Designing a minibinder for a mitochondrial inner membrane protease subunit

A tyrosine, with its broad aromatic ring, stands near the end of a short helix in the target, a mitochondrial inner membrane protease subunit from Eleutherozoa. That helix and a neighbouring strand and loop form the site for a 63-residue helical binder. All structures and binding outcomes here come from computation, not measurement.

Target sequence: MSTARKAFKIFIGGFVFGVGGSLTFFDKVGYFATVDGKSMQPVLNPIHETQRDIIFLNHFAVREYQLKRGDIVSLASPSRPDEVLIKRVIALEGDTIRTLSYKNRYVTIPEGHCWIEGDHHSVSLDSNYFGPVALGLVHARASRIIWPLHRQQRLEPRLPKDRQPISLSPSLVEELMEEYQEVESLELEDVQI

Starting binder: MDIYDEIIELVDTFKENGKLDKTLLVKILNKLSEAKKEGSPESMKSKNGIMQIIKEIKKKLEQ

Co-folded model of the target and the binder:
Amino acid sequence: MSTARKAFKIFIGGFVFGVGGSLTFFDKVGYFATVDGKSMQPVLNPIHETQRDIIFLNHFAVREYQLKRGDIVSLASPSRPDEVLIKRVIALEGDTIRTLSYKNRYVTIPEGHCWIEGDHHSVSLDSNYFGPVALGLVHARASRIIWPLHRQQRLEPRLPKDRQPISLSPSLVEELMEEYQEVESLELEDVQI
Amino acid sequence: MDIYDEIIELVDTFKENGKLDKTLLVKILNKLSEAKKEGSPESMKSKNGIMQIIKEIKKKLEQ
């Protein structure tokens, strides 16, 4: 075997090992992804920016049940499994929430499921369309914006105040009274039964 | 059976339980939302019941 053939074999071996190691790292730890679409505005792809955000997607958080309410996650679309969505976790199993536009106004999240919503509600296809999402569809948590550089930041869990789980407690009565005040104004019979 | 009559039956079951049945409560809340969305005034008996329904939910939640 010529010296050139030996050098070539060593080079190919090093290349295959390096590529294999890199693929294993990204498969187990995380990867970078370009955010496509507007459903997470203004947090991702804000209107005033000409460049799409690039984020780091962290696999560890999903693998160890480290997801928190308010995390931004990537998931396979329930309605089109070949599509990947980026959405915010609003609720986890056992939570009861008031939905935005789902068929049921109140949903208790089943075991092994979560509820996801885009921050830009008017353009987001999310759990308000397809309901609770199996945790098995969730691939990773978005932990950082890494590009553009002036937008580099950590993405901390943040749950909008109006999207908190509801308490099945007396405070619910105040919410019910507000919601049904139009119907109450039509009830002119007996003040109390 | 009118939707408000269904709600009243569910509420009667809800208040008879010795412990808080959260699944039944969510079902009642969804039925109330459905009734409001339809906006039908045709059962005057069920209109008298809305405030009573909310009051019964309040009593159970305060236990």
């Amino acid at each position: 075997m010529s010296t050139a053939r030996k050098a070539f074999k060593i080079f190919i071996g090093g290349f295959v090992f390096g590529v294999g190691g890199s693929l294993t790292f990204f498969d187990k730890v995380g990867y970078f992804a370009t955010v496509d679409g507007k459903s997470m505005q203004p947090v991702l792809n804000p209107i005033h920016e000409t460049q799409r955000d690039i984020i780091f997607l962290n696999h560890f958080a999903v693998r160890e049940y480290q997801l928190k309410r308010g995390d931004i996650v990537s998931l396979a679309s329930p309605s089109r499994p070949d599509e990947v969505l980026i959405k915010r976790v609003i609720a986890l199993e056992g939570d009861t929430i008031r939905t935005l536009s789902y068929k049921n106004r109140y949903v208790t999240i089943p075991e092994g499921h979560c509820w996801i919503e885009g921050d830009h509600h008017s353009v987001s296809l999310d759990s308000n369309y397809f309901g609770p999402v199996a945790l098995g569809l969730v691939h990773a948590r978005a932990s950082r914006i890494i590009w553009p550089l002036h937008r580099q930041q950590r993405l901390e869990p943040r749950l909008p105040k109006d999207r908190q789980p509801i308490s099945l407690s007396p405070s619910l009565v105040e919410e019910l009274m507000e919601e049904y005040q139009e119907v109450e104004s039509l009830e002119l019979e007996d003040v109390q039964i | 059976m009118d939707i408000y009559d269904e709600i009243i039956e569910l509420v009667d079951t809800f208040k008879e339980n010795g412990k808080l049945d959260k699944t039944l409560l969510v079902k009642i809340l969804n039925k109330l939302s459905e009734a409001k969305k339809e906006g039908s005034p045709e059962s005057m008996k069920s209109k008298n019941g809305i405030m009573q329904i909310i009051k019964e939910i309040k009593k159970k939640l305060e236990q």

Below, residues numbered up to 63 are the binder's, and all higher numbers are the target's. Initially, the binder's second helix lies against Arg105, Tyr106 and Tyr180, and its third against Val173 and Met177. Each step modifies the current lead, the best design so far, and is compared with it.

1. Would Ile57Phe hurt how the binder sticks to the target? Yes, it is predicted to hurt badly. Ile57, in the third helix, only grazes Leu176, and Phe57 makes no lasting contact. The binder shifts, and Leu32, Ser33 and Lys36 lose their hold on Tyr180, suggesting that the ring fits poorly here. The starting design remains the lead.

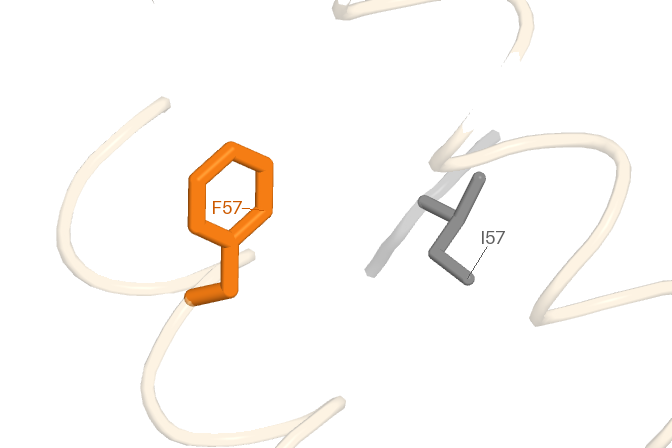
Ile57Phe, with the old binder overlaid on the new pose and no target residue near enough to draw; close-ups show old side chains in gray, new ones in orange and target residues in blue. Dashes in these pictures mark polar contacts in a single prediction; the text follows the consensus of the predictions, so the two can differ.

2. After Ile54Leu, does the binder attach better than before? Yes, it is predicted to attach better. Ile54, in the third helix, rests on Met177, whereas Leu54 also reaches Val173, Leu176 and Tyr180. Leucine branches farther from the backbone, which probably suits this hydrophobic face. The change is kept.

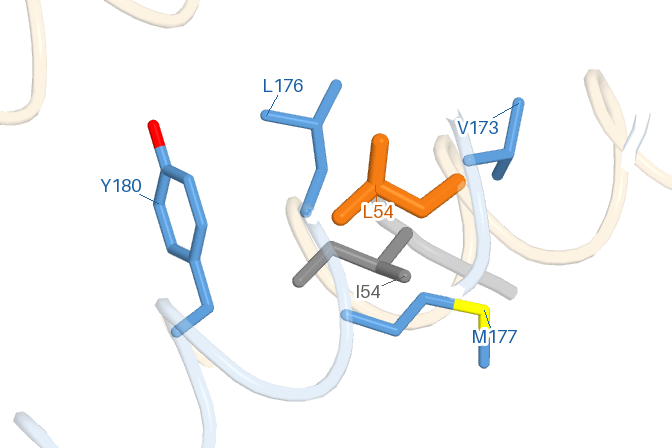
Ile54Leu beside Val173, Leu176, Met177 and Tyr180.

3. With Leu25Val, Leu29Met, Asn30Phe and Met44Tyr, does the binder become less sticky? Yes, far less in the prediction, which finds no reliable placement for it. In the lead's second helix, Leu25 meets Leu168, Leu29 meets Tyr106, and Asn30 hydrogen-bonds to the backbone of Arg105 and Tyr106. Phenylalanine's side chain cannot make those bonds, a plausible but unisolated cause. The lead stands.

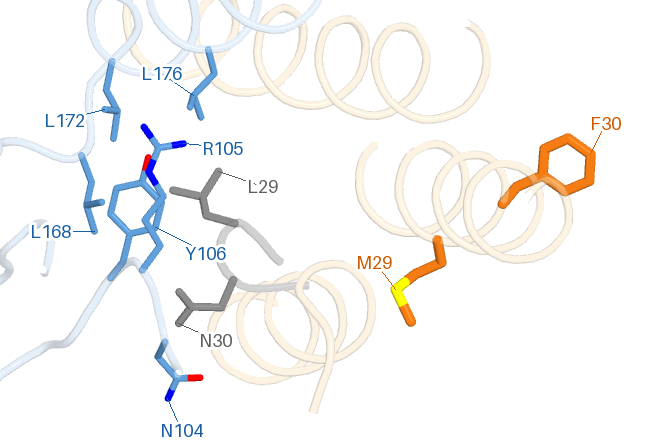
Asn30Phe and Leu29Met overlaid on the earlier pose, near Arg105, Tyr106 and Leu176.

4. Suppose Leu25Ile were present: would this be a poorer binder? Yes, a poorer one is predicted. Both side chains touch Leu168, and Leu29 and Leu61 even gain contacts, so the interface does not explain the decline. Isoleucine's branch near the backbone may sit less well in this helix. Leu25 stays.

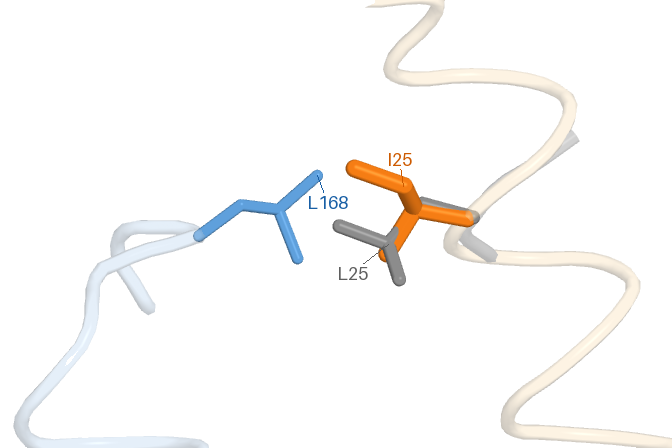
Leu25Ile beside Leu168.

5. Is the variant with Ser33Asp, Pro41Val, Glu42Lys and Met44Gln an improvement or a regression? A predicted improvement. Ser33, in the second helix, merely rests against Arg105, while negatively charged Asp33 adds a salt bridge. Loop residues Val41 and Lys42 make no stable contact, and Gln44 just brushes Glu184. The bridge is the likeliest contributor, though it is not tested alone. All four changes enter the lead.

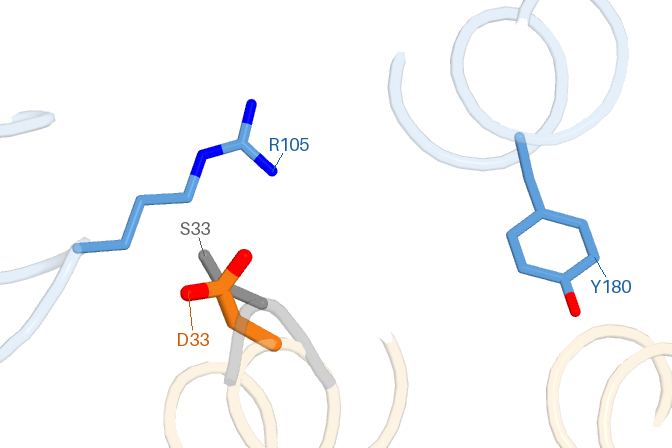
Ser33Asp with Arg105 and Tyr180.

6. Would Lys22Arg, Asn30Tyr, Lys36Ile and Lys58Leu be worth keeping? No, predicted binding falls sharply, and the binder's position becomes uncertain. The changes remove Asn30's side-chain hydrogen bonding and Lys58's salt bridge with Glu174, and alter the residues touching Leu168 and Tyr180. Losing those polar pairings could be responsible. None is kept.

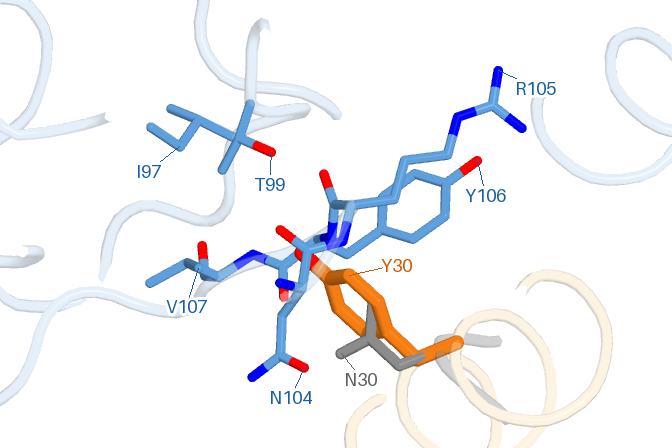
Asn30Tyr overlaid on the earlier pose, near Asn104, Arg105 and Tyr106.

7. Would Lys22Asn, Leu54Met, Ile57Met and Lys58Glu hurt binding? Yes, severely, according to the prediction. Asn22 still meets Leu168, but Met54 keeps only Met177, giving up Val173 and Leu176, and Met57 loses a faint touch on Val173. Glu58 puts a negative charge beside Glu174, where lysine forms a salt bridge. Repulsion and thinner packing probably both matter. The lead is unchanged.

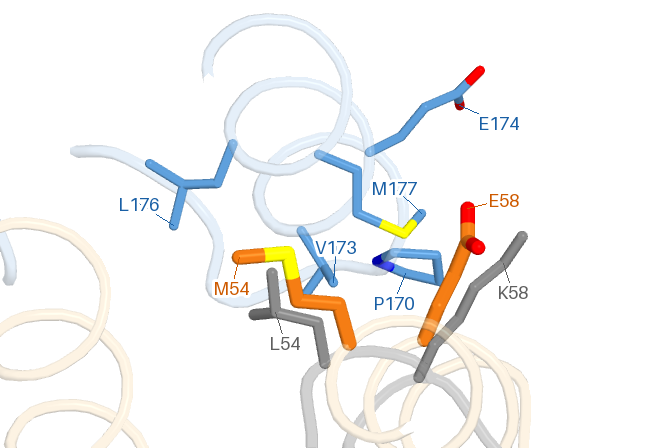
Lys58Glu and Leu54Met near Val173, Glu174, Leu176 and Met177.

8. Does the binder attach better after Lys55Arg? No, it is expected to attach about as before. Lys55, in the third helix, lies against Met177, while Arg55 only skims it, so this contact seems to count for little. The lead keeps lysine.

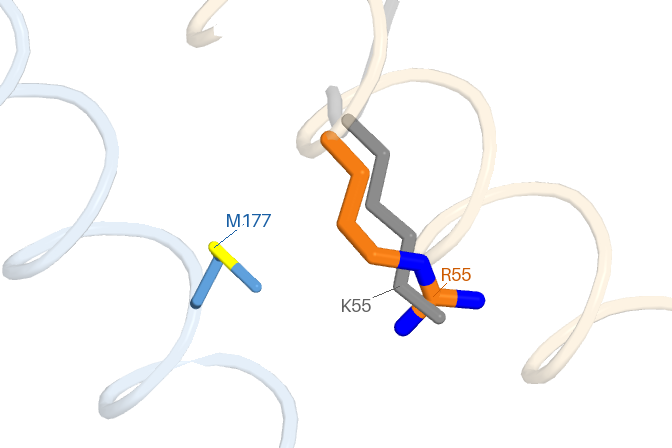
Lys55Arg beside Met177.

9. Does Glu62Ser make the binder less sticky? No, it is modelled as about equally sticky. Glu62, at the end of the third helix, leans on Pro170, which the shorter serine scarcely reaches. This edge contact looks dispensable, but with no gain, Glu62 stays.

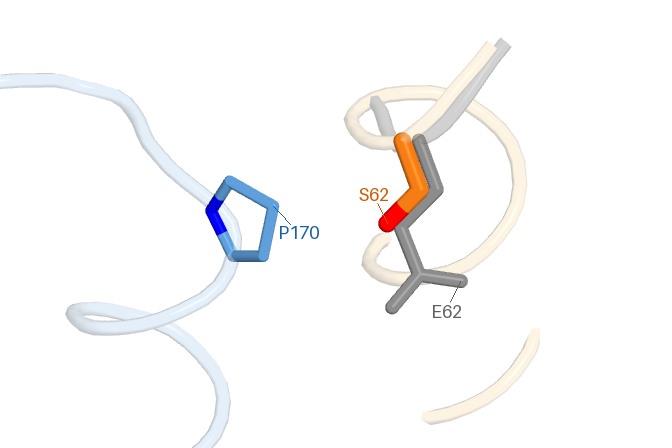
Glu62Ser beside Pro170.

10. Suppose Leu29Lys, Asn30Glu, Ser46Asn and Glu62Tyr were present: would the binder be poorer? Yes, much poorer in the prediction, with no dependable binding position. Lys29 brings charge to where leucine rests on Tyr106, and Glu30's carboxylate cannot donate hydrogen bonds as asparagine's amide does. These seem likelier causes than the changes at noncontacting Ser46 or peripheral Glu62. The lead holds.

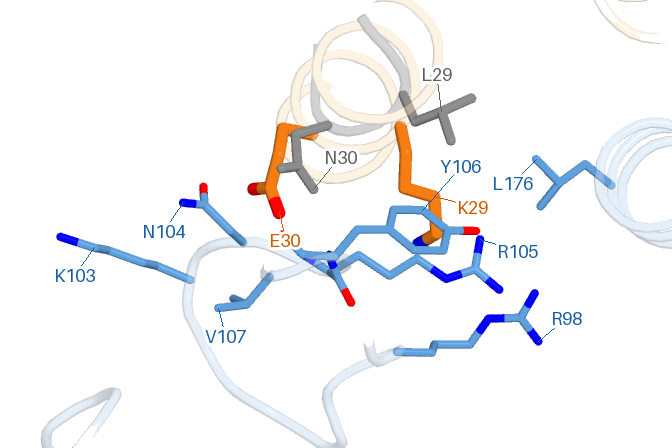
Leu29Lys and Asn30Glu overlaid on the earlier pose, near Arg105, Tyr106 and Leu176.

11. Do Asn17Lys, Ser43Thr, Gly49Ile and Lys55Arg amount to an improvement or a regression? An improvement, as computed. Positions 17, 43 and 49 make no lasting target contact before or after, and Arg55, neutral alone in step 8, loosens the contact with Met177. Elsewhere, Asp33 gains a backbone hydrogen bond to Tyr180, Val41 reaches Val183, and Lys47 trades a salt bridge with Glu187 for a hydrogen bond to Gln181's backbone. The benefit may be indirect, perhaps from replacing flexible glycine in the third helix. All four are carried forward.

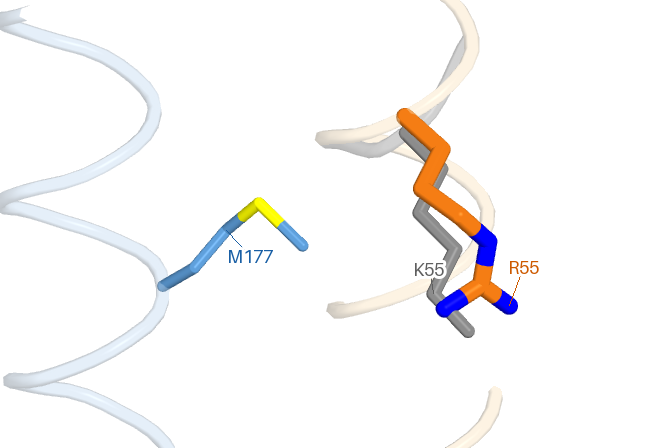
Lys55Arg next to Met177.

12. Would Lys42Ala, Gln44His, Arg55Lys and Ile57Ser be worth adopting? No, predicted binding declines steeply. Ala42 and His44 make only glancing contacts, Lys55 settles back on Met177, and Ser57 no longer brushes Val173. The binder moves, and Leu32 and Asp33 lose their backbone hydrogen bonds to Tyr180. Ile57 may be needed to support the binder's fold, though this set cannot establish that. The lead stays.

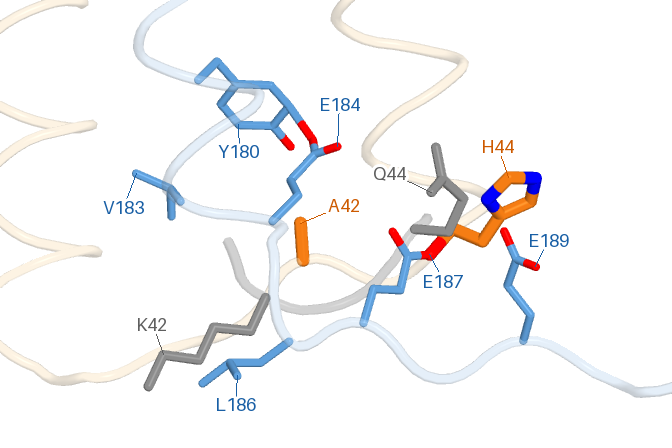
Lys42Ala and Gln44His near Tyr180, Glu184 and Glu189.

13. Would Asp33Ser, Lys36Ala, Lys42Gln and Ile50Gly hurt binding? Yes, a large loss is predicted. Ser33 gives up the salt bridge with Arg105 and the bond to Tyr180. Ala36 still touches Tyr180 but loses lysine's bridge with Glu179 and contact with Val183, while Gln42 stays marginal. Gly50 lacks the side chain that Ile50 lays against Tyr180. These losses probably add up, and the changes are dropped.

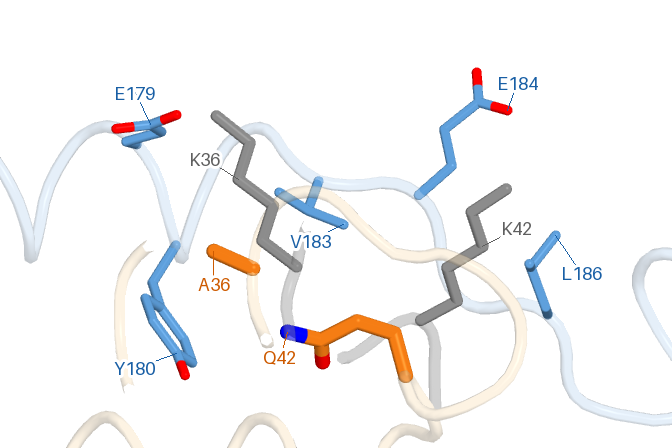
Lys36Ala and Lys42Gln near Glu179, Tyr180 and Val183.

14. After Leu54Ile, does the binder attach better? No, it is predicted to attach far less well. Ile54 touches Val173, Leu176 and Met177, just as leucine does, but the binder repositions, losing the contacts of Leu25 with Leu168, Asn30 with Asn104, and Leu32 with Tyr180. Together with step 2, this suggests that side-chain shape here helps seat the whole binder. Leu54 is retained.

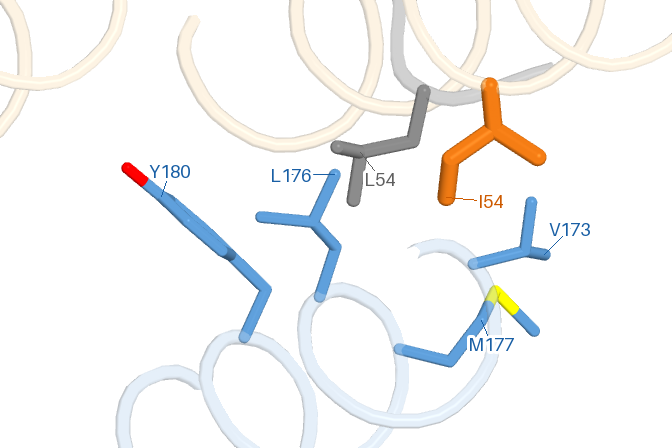
Leu54Ile among Val173, Leu176, Met177 and Tyr180.

15. With Lys42Glu, Lys47Arg, Ile57Met and Lys58His, does the binder become less sticky? Yes, the prediction makes it less sticky. Glu42 loses its light contacts, and Met57 grazes Val173 as isoleucine does. Arg47 exchanges hydrogen bonds to the backbone of Gln181 and Val183 for a salt bridge with Glu187, and His58 reduces the bridge with Glu174 to a hydrogen bond. Asp33's bridge and the backbone bonds to Tyr180 also vanish, so the new pairings apparently fail to compensate. The lead remains.

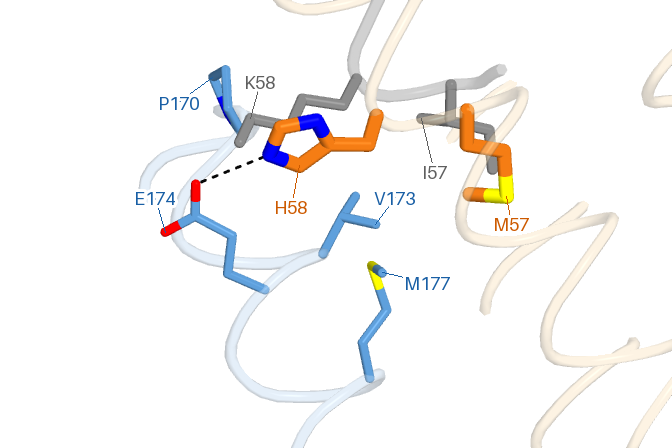
Lys58His and Ile57Met near Pro170, Val173 and Glu174.

16. Suppose Asn30Pro were present: would the binder be poorer? Yes, it is predicted to be far poorer. Asn30 nestles against Asn104 and Tyr106 and bonds to the backbone of Arg105 and Tyr106, whereas Pro30 just skims Asn104. Val26 also leaves Tyr106. Proline may distort the helix, but the missing hydrogen bonds would fit the other replacements here too. Asn30 stays.

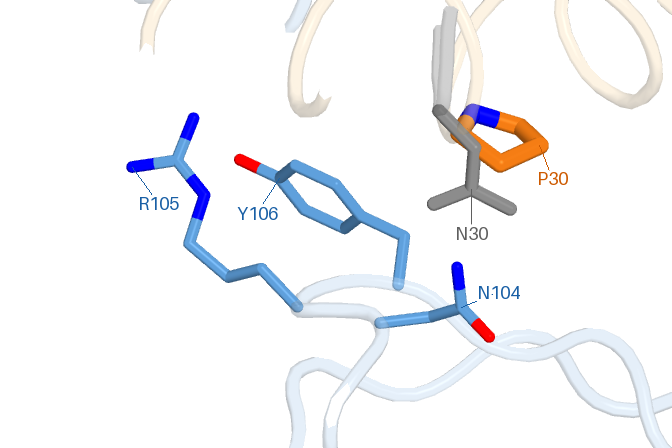
Asn30Pro with Asn104, Arg105 and Tyr106.

17. Is the variant with Val26Ala, Asp33Ser, Lys37Arg and Leu54Phe an improvement or a regression? A predicted regression. Ala26 keeps Tyr106 but loses Leu168, Ser33 loses Arg105, and Arg37 drops a faint contact with Lys103. Phe54 adds Tyr180 to leucine's contacts, but the ring's own effect cannot be separated from those losses. The lead is unchanged.

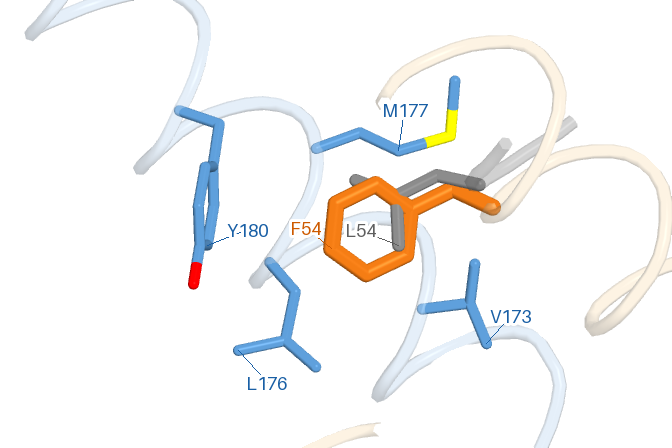
Leu54Phe among Val173, Leu176, Met177 and Tyr180.

The best design is the lead from step 11, predicted to bind far better than the start, with a confidently modelled interface. It carries Asn17Lys, Ser33Asp, Pro41Val, Glu42Lys, Ser43Thr, Met44Gln, Gly49Ile, Ile54Leu and Lys55Arg.

Final binder: MDIYDEIIELVDTFKEKGKLDKTLLVKILNKLDEAKKEGSVKTQKSKNIIMQILREIKKKLEQ

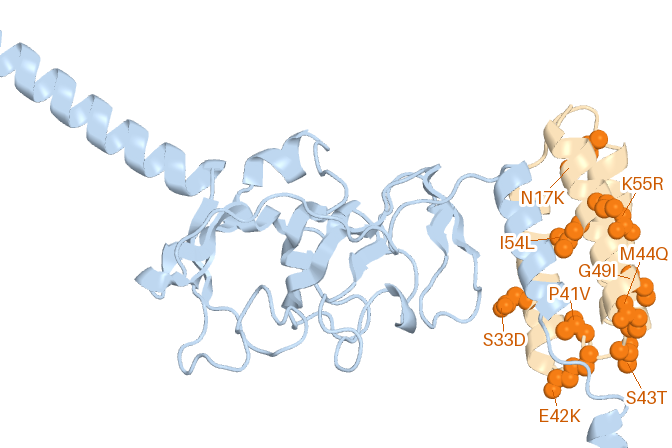
The final complex, with the target in pale blue, the binder in pale orange and side chains that differ from the start as orange spheres.

For this target, the predictions favor hydrophobic packing bordered by matched polar groups. The firmest evidence supports leucine at binder position 54, against Val173, Leu176 and Met177, and asparagine at 30, bonded to the backbone of Arg105 and Tyr106. Leucine is also preferred to isoleucine at 25, beside Leu168. Nonpolar Val26 and Leu29 cover Tyr106, while Val41, Ile50 and Met51 gather around Tyr180, which also bonds to the backbone of Leu32 and Asp33.

Grouped changes suggest, less certainly, an acid at 33 facing Arg105, lysines at 36 and 58 facing Glu179 and Glu174, and lysine at 47 to reach the backbone of Gln181 and Val183. Positions 55 and 62 tolerate the substitutions tried there alone. The predictions argue against isoleucine at 54, phenylalanine at 57 and proline at 30, and probably against rings or an acid at 30, charge at 29 and a negative charge beside Glu174.